Side-chain substitutions in a minibinder for ribosomal protein bS6

The target is small ribosomal subunit protein bS6 from Petrotogaceae: MGKRYYETMFVIRTDIPEEERNALAEKVRGWIEGQLEGEVEEFTRWGVRKLAYRTQKGKFTEGDYTYIIYKADPEKVNQLDDLFKVNQEIFRFQTIRREDLEKKVRKTQKESKIKVEEPETSEEI

The starting binder, 94 residues long, is: QNFTPAQEAENLEALEFLAMRMFRLIKKEGLSIREAFKVAFSRMYDSGAEGLRKLVERNGYEFEEMDDPDLLDAFFDEQAEILLAMVEEFEQNQ

Modelled complex:
């Protein structure tokens, strides 16, 4: 079973120092690359954003947002959710599949195969 | 609407995930607001996001019917004010 494209968004509590938030976001990237054996293609720290509305508990008015696009084995992706659940500093997360990116890559691979099968791509003319 | 505080938090969380995806689609891909909503919704819908299902059903729609473009447009029209406010908030905190 081949790797699939996924998109994970997660939110870190802002009541911990920025350096610890940065380290935690890099730790999540490490979980994806290590435990999931995934390949990260985009890692974007959006940073601290106001929540549109207070949480039910009324304690958080902001969160530190990160967005990651990666390839991973579908059988391993659930491990990421388990890691989020035991980490109290990450209070929101969502992973979805990005089938549009899978189609885009497949199209690009077809185009590259066509180029390779045409070695006289004007290199020696 | 008589939602518990926990249900309100779940609804807002689902809307925030929609708005965050809309923000990225508008800024990086140049989509219109409605196009960005439809793409963001479709991605979460196809993935079976439980927060989105709850949001949709709490607003009086059948989740399995939301691939109907007329129902999706109606749902967007109902949520547009809060979604646009969230998108604007994310942009201003750059």
């Amino acid at each position: 079973m081949g790797k699939r494209y996924y998109e994970t968004m997660f939110v870190i509590r802002t009541d911990i120092p920025e350096e610890e938030r940065n380290a935690l976001a890099e730790k999540v990237r490490g979980w994806i690359e290590g435990q999931l054996e995934g390949e990260v293609e985009e890692f974007t720290r959006w940073g601290v954003r106001k929540l549109a509305y207070r949480t039910q508990k009324g304690k958080f008015t902001e969160g530190d947002y990160t967005y990651i696009i990666y390839k991973a084995d579908p059988e391993k992706v659930n491990q990421l959710d388990d890691l989020f659940k035991v980490n109290q500093e990450i209070f929101r997360f969502q992973t979805i599949r990005r089938e549009d990116l899978e189609k885009k890559v497949r199209k690009t691979q077809k185009e590259s195969k066509i180029k390779v099968e045409e070695p006289e791509t004007s290199e020696e003319i | 609407q008589n939602f518990t505080p926990a249900q309100e938090a779940e609804n807002l969380e689902a809307l925030e995930f929609l708005a965050m995806r809309m923000f990225r689609l508008i800024k990086k891909e140049g989509l219109s607001i409605r196009e960005a909503f439809k793409v963001a919704f479709s991605r979460m819908y196809d993935s079976g996001a439980e927060g989105l299902r709850k949001l949709v059903e709490r607003n009086g729609y059948e989740f399995e019917e939301m691939d109907d473009p007329d129902l999706l447009d109606a749902f967007f029209d109902e949520q547009a004010e809060i979604l646009l406010a969230m998108v604007e908030e994310f942009e201003q905190n750059q």

The site consists mainly of target strands and loops, where nonpolar and aromatic residues such as Met9, Trp46 and Ile96 lie among charged ones such as Glu42, Arg49 and Arg92. All structures and outcomes here are computed, and none has been measured. Each trial modifies the incumbent, the best design so far.

Binder Ala6, in helix 1, grazes target Gln56, while Phe90, in helix 4, rests against target Arg49 and hydrogen-bonds to it through the backbone. With A6E and F90L together, does predicted binding drop?

Result: No, it holds steady, and the start remains the incumbent. Glu6 finds no lasting partner, and Leu90 keeps both interactions.

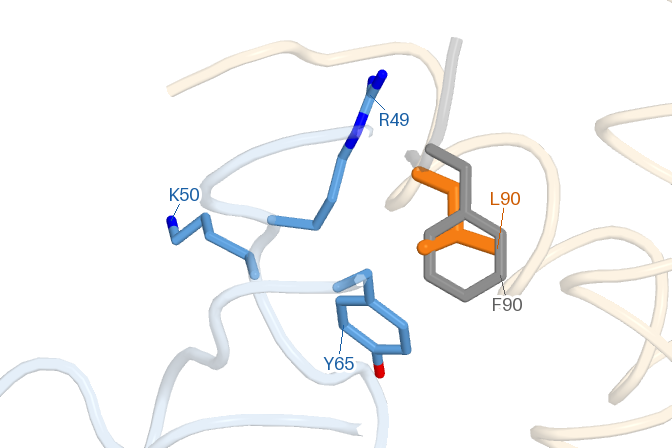
F90L beside target Arg49, Lys50 and Tyr65, with the old side chain gray, the new one orange and target residues blue. Only one of the repeated predictions is pictured each time, with dashes for its possible hydrogen bonds; only those that persist from model to model count as bonds in the text.

Binder Ser47, in helix 2, touches target Ile96 and hydrogen-bonds to the backbone of target Arg97. Does S47V improve binding, or is it a liability?

Result: It is a severe predicted liability. Valine still meets Ile96 but has no hydroxyl for the hydrogen bond, which probably explains the loss.

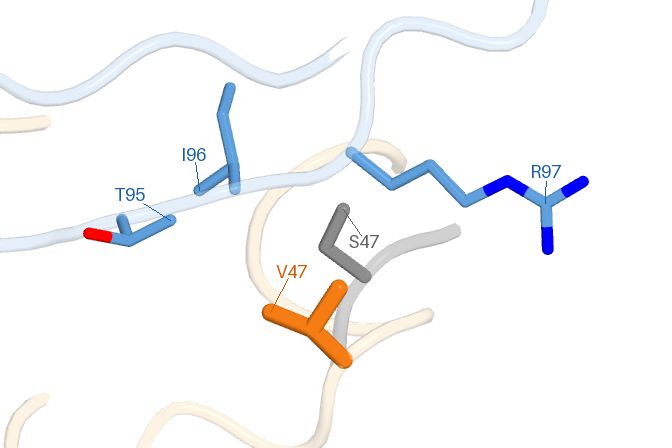
S47V beside target Thr95, Ile96 and Arg97.

Is S47M, replacing that same serine, a good or bad idea for binding?

Result: Bad; modelled affinity falls sharply. The variant cannot be placed reliably on the target. A long side chain with no hydrogen-bond donor may fit poorly here.

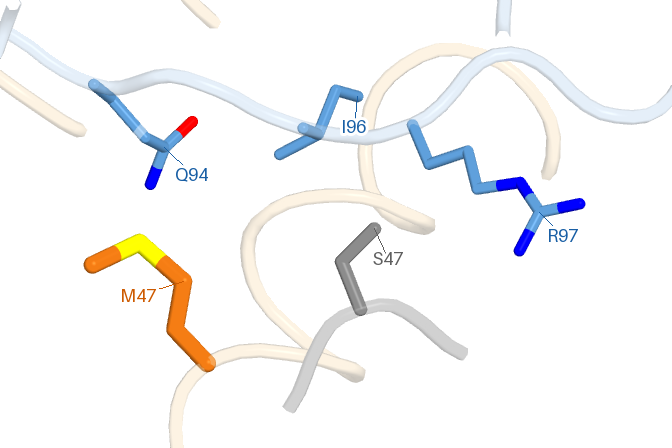
S47M laid onto the earlier design's pose, near target Gln94, Ile96 and Arg97.

Binder Asn93, in the terminal loop, contacts target Arg49 and makes a backbone hydrogen bond to it. Would N93P strengthen, weaken or preserve binding?

Result: It strengthens binding, by this estimate, and is carried forward. Pro93 keeps the contact without the hydrogen bond. Binder Gln94 gains a backbone-to-backbone hydrogen bond with target Val48, while binder Glu16 touches target Tyr65 and binder Arg24 bonds to target Tyr67. Proline's rigidity may steady the tail.

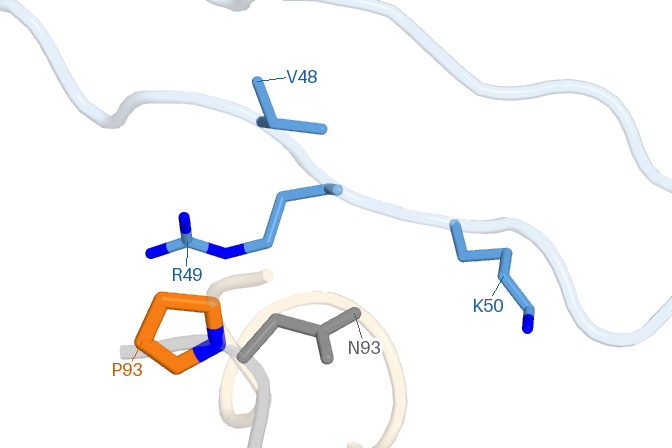
N93P beside target Val48, Arg49 and Lys50.

S47Q replaces the binder serine that meets target Ile96 and Arg97. Does predicted binding drop?

Result: Yes, it drops. Glutamine retains the hydrogen bond and touches both residues, and binder Phe90 reaches target Trp46. These contacts do not explain the decline, though the position may favor a small residue.

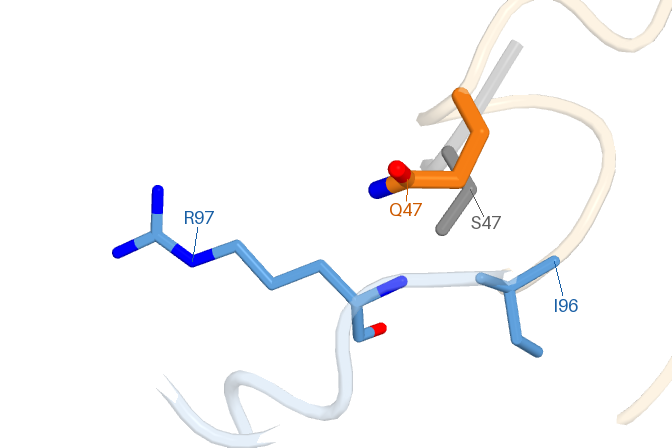
S47Q beside target Ile96 and Arg97.

Binder Phe23, in helix 1, lies against target Trp46. Is F23L an improvement or a liability?

Result: Neither; it is predicted to be neutral and is not kept. Leucine still meets Trp46, suggesting that an aromatic ring is optional. Binder Phe90 gains contact with target Leu51, while binder Arg21 loses target Met9.

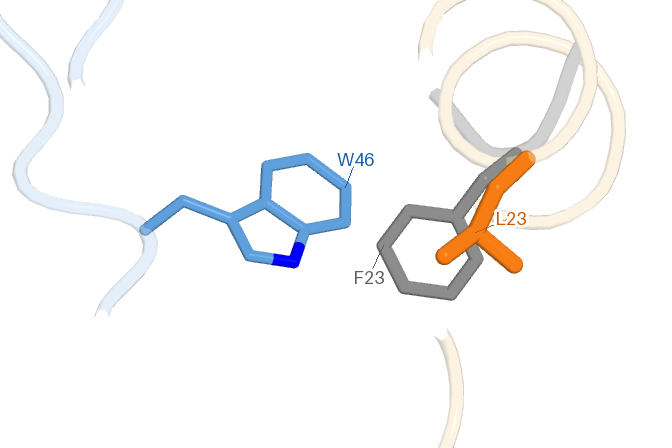
F23L beside target Trp46.

Back at binder Ser47, next to target Ile96 and Arg97, is S47Y a good or bad idea?

Result: Bad; computed binding falls steeply. No dependable bound arrangement emerges, plausibly because the ring is too bulky to put its hydroxyl where serine's sits.

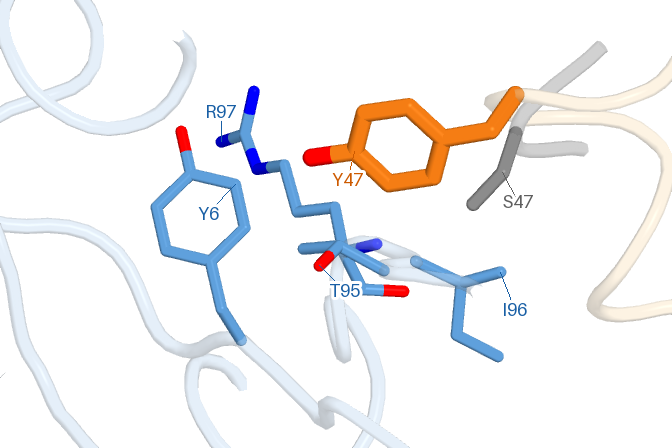
S47Y laid onto the earlier design's pose, near target Tyr6, Ile96 and Arg97.

Binder Phe23 touches target Trp46, and binder Arg43, in helix 2, lies against target Arg98 and forms a salt bridge with target Asp100. Would F23V with R43K strengthen, weaken or preserve binding?

Result: The pair weakens it, by this estimate. Val23 still touches Trp46, but Lys43 loses the bridge while staying near positive Arg98. Binder Arg24 also trades its bonds to target Glu42 and Tyr67 for a bridge to target Glu7. Either substitution could be responsible.

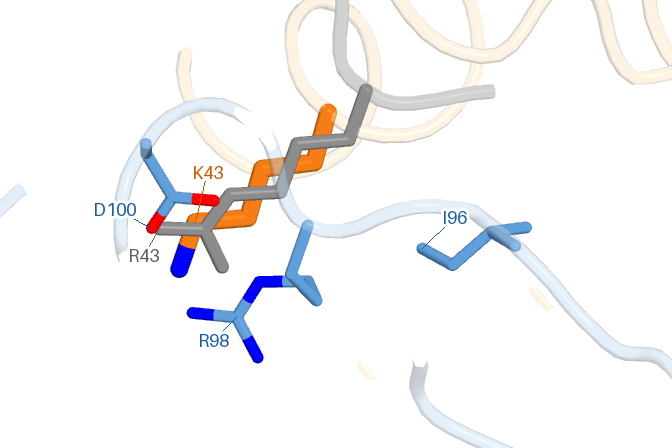
R43K beside target Ile96, Arg98 and Asp100.

Binder Met44, in helix 2, only brushes target Gln94. Does predicted binding drop with M44D?

Result: Yes, greatly. Asp44 forms salt bridges with target Arg4 and Arg97, but sits near negative target Glu99, and the binder shifts. Putting a charge in a nonpolar position may disturb packing more than the bridges repay.

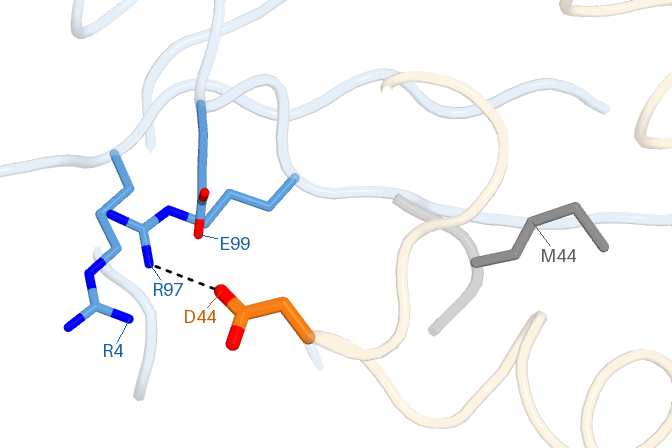
M44D near target Arg4, Arg97 and Glu99, with the old binder laid onto the new pose.

Binder Arg21, in helix 1, reaches target Glu7 by a salt bridge, Gln94 by a hydrogen bond, and Met9 and Ile96 by packing. Does R21L help, or is it a liability?

Result: Neither; predicted binding is about level, and the incumbent stays. Leucine keeps only the packing. Binder Arg24 switches from target Glu42 to Glu7, perhaps compensating.

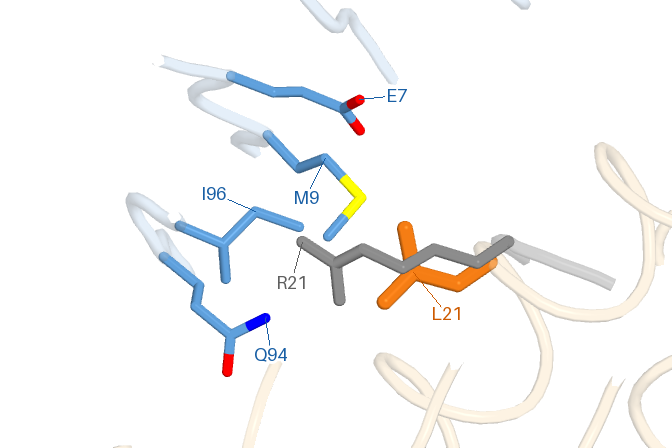
R21L beside target Glu7, Met9, Gln94 and Ile96.

F23R replaces the binder ring resting on target Trp46. Is that a good or bad idea?

Result: Bad; expected binding drops. Arg23 maintains the contact but brings positive charge near target Arg49, which probably repels it.

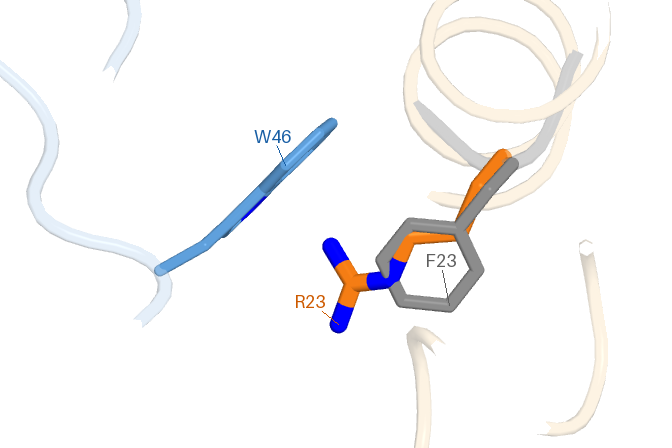
F23R beside target Trp46.

Binder Phe17, in helix 1, nestles among target Met9, Arg92, Phe93 and Gln94, while binder Phe90 engages target Arg49 and Tyr65. Would F17L with F90M strengthen, weaken or preserve binding?

Result: They weaken it greatly, by this estimate. Leu17 retains only Arg92 and Gln94, Met90 scarcely reaches Arg49, and binder Glu16 loses Tyr65. Packing thins at both positions, so neither substitution can be blamed alone.

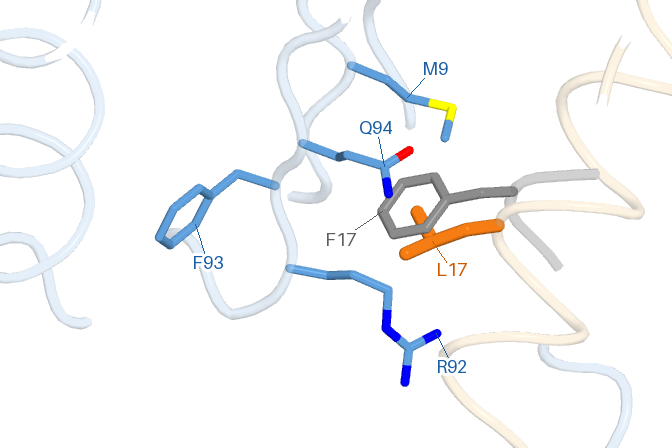
F17L beside target Met9, Arg92, Phe93 and Gln94.

Binder Arg43 pairs with target Asp100, and binder Ser47 bonds to target Arg97. Does R43Y with S47L improve binding, or is it a liability?

Result: It is a major predicted liability. Tyr43 touches target Ile96, Arg98 and Asp100, and Leu47 touches Ile96, but both polar links vanish. This fits the other Ser47 variants, although the share due to R43Y is unknown.

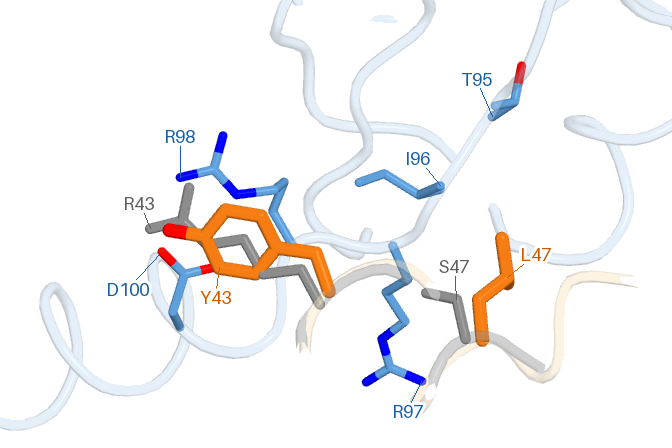
R43Y and S47L beside target Ile96, Arg97, Arg98 and Asp100.

Binder Glu89, in helix 4, leans on target Lys50. Is E89A a good or bad idea?

Result: Good; predicted affinity rises, and E89A joins N93P in the incumbent. Ala89 contacts target Ala52 instead. A small, helix-favoring side chain may sit more comfortably against this loop.

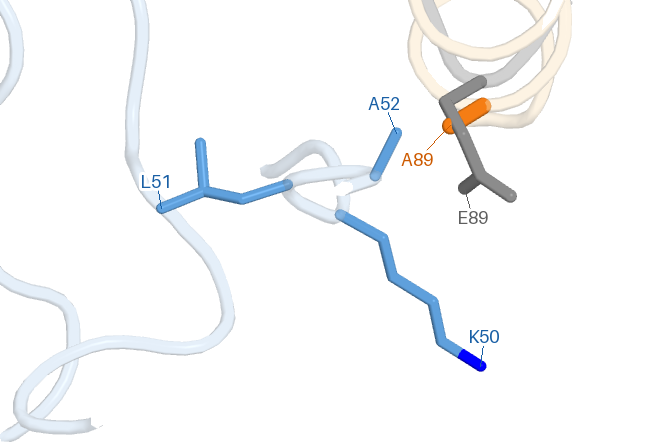
E89A beside target Lys50, Leu51 and Ala52.

Binder Glu13, in helix 1, touches target Arg92, and binder Gln92, in the terminal loop, skims target Arg49. With E13D and Q92D, does predicted binding drop?

Result: Yes, it drops, even though Asp13 forms a salt bridge with Arg92. Asp92 hardly reaches target Lys50, and binder Arg24 loses its hydrogen bond to target Tyr67. The contacts give no clear cause.

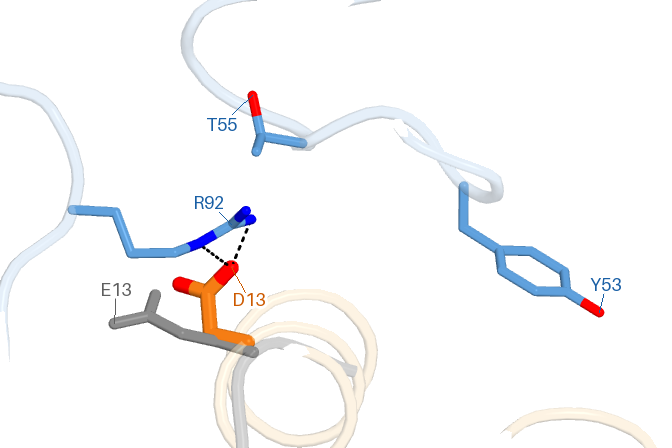
E13D beside target Tyr53, Thr55 and Arg92.

Binder Ala6 now has no stable target contact, and binder Phe90 touches target Trp46, Arg49 and Tyr65. On this incumbent, would A6E with F90L strengthen, weaken or preserve binding?

Result: The pair strengthens it, by this estimate, and both are kept. Glu6 has no steady partner, Leu90 retains Arg49 and Tyr65, and binder Met20 gains contact with Trp46. The pair was neutral earlier, so its benefit may depend on N93P, E89A or both.

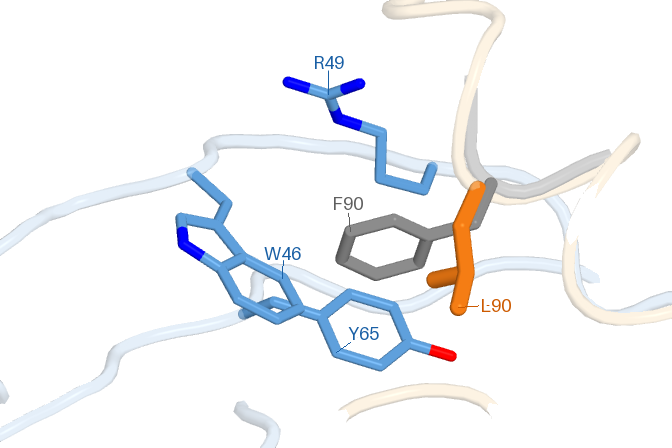
F90L beside target Trp46, Arg49 and Tyr65.

Binder Leu90 sits against target Arg49 and Tyr65, its backbone bonded to Arg49. Does predicted binding drop with L90S?

Result: Yes, steeply. Serine only grazes target Arg49 and Lys50, and binder Gln94 loses its packing against both. Nonpolar bulk here probably anchors the tail.

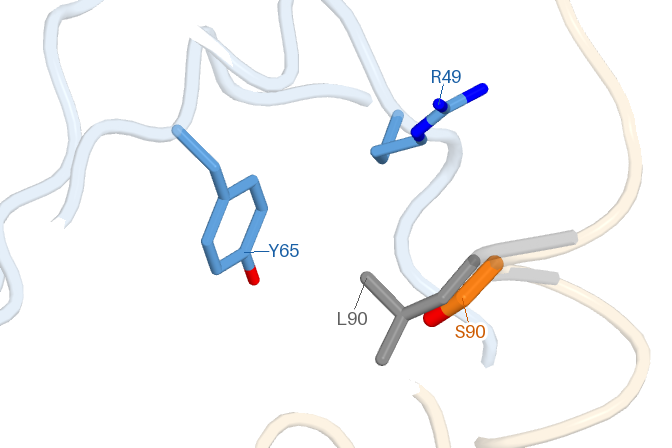
L90S beside target Arg49 and Tyr65.

The best design carries A6E, E89A, F90L and N93P. Its interface is modelled with confidence, and it is predicted to bind far better than the start: QNFTPEQEAENLEALEFLAMRMFRLIKKEGLSIREAFKVAFSRMYDSGAEGLRKLVERNGYEFEEMDDPDLLDAFFDEQAEILLAMVEALEQPQ

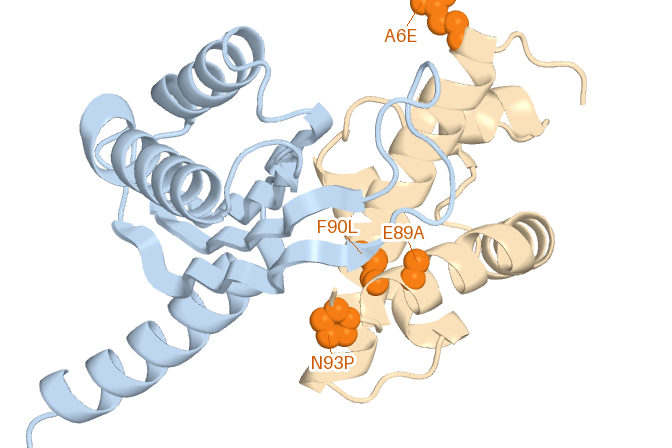
The whole final complex, with the target pale blue, the binder pale orange and side chains that differ from the start as orange spheres.

What does this target want from a binder? The predictions favor a helix 1 with nonpolar Phe17 and Met20 against the target's strands, flanked by binder Glu16 pairing with target Arg92, and binder Arg24 and Lys28 with target Glu42. Binder position 21 accepts arginine or leucine. Position 23 accepts phenylalanine or leucine against target Trp46, but arginine fares worse.

In helix 2, they favor small, hydrogen-bonding Ser47 over every replacement tried, methionine over aspartate at 44 and, less certainly, Arg43 facing target Asp100. Near the binder's end, they favor alanine at 89, proline at 93 and a substantial nonpolar side chain at 90, where leucine does best in the company of Glu6 and small, polar serine is the one to avoid.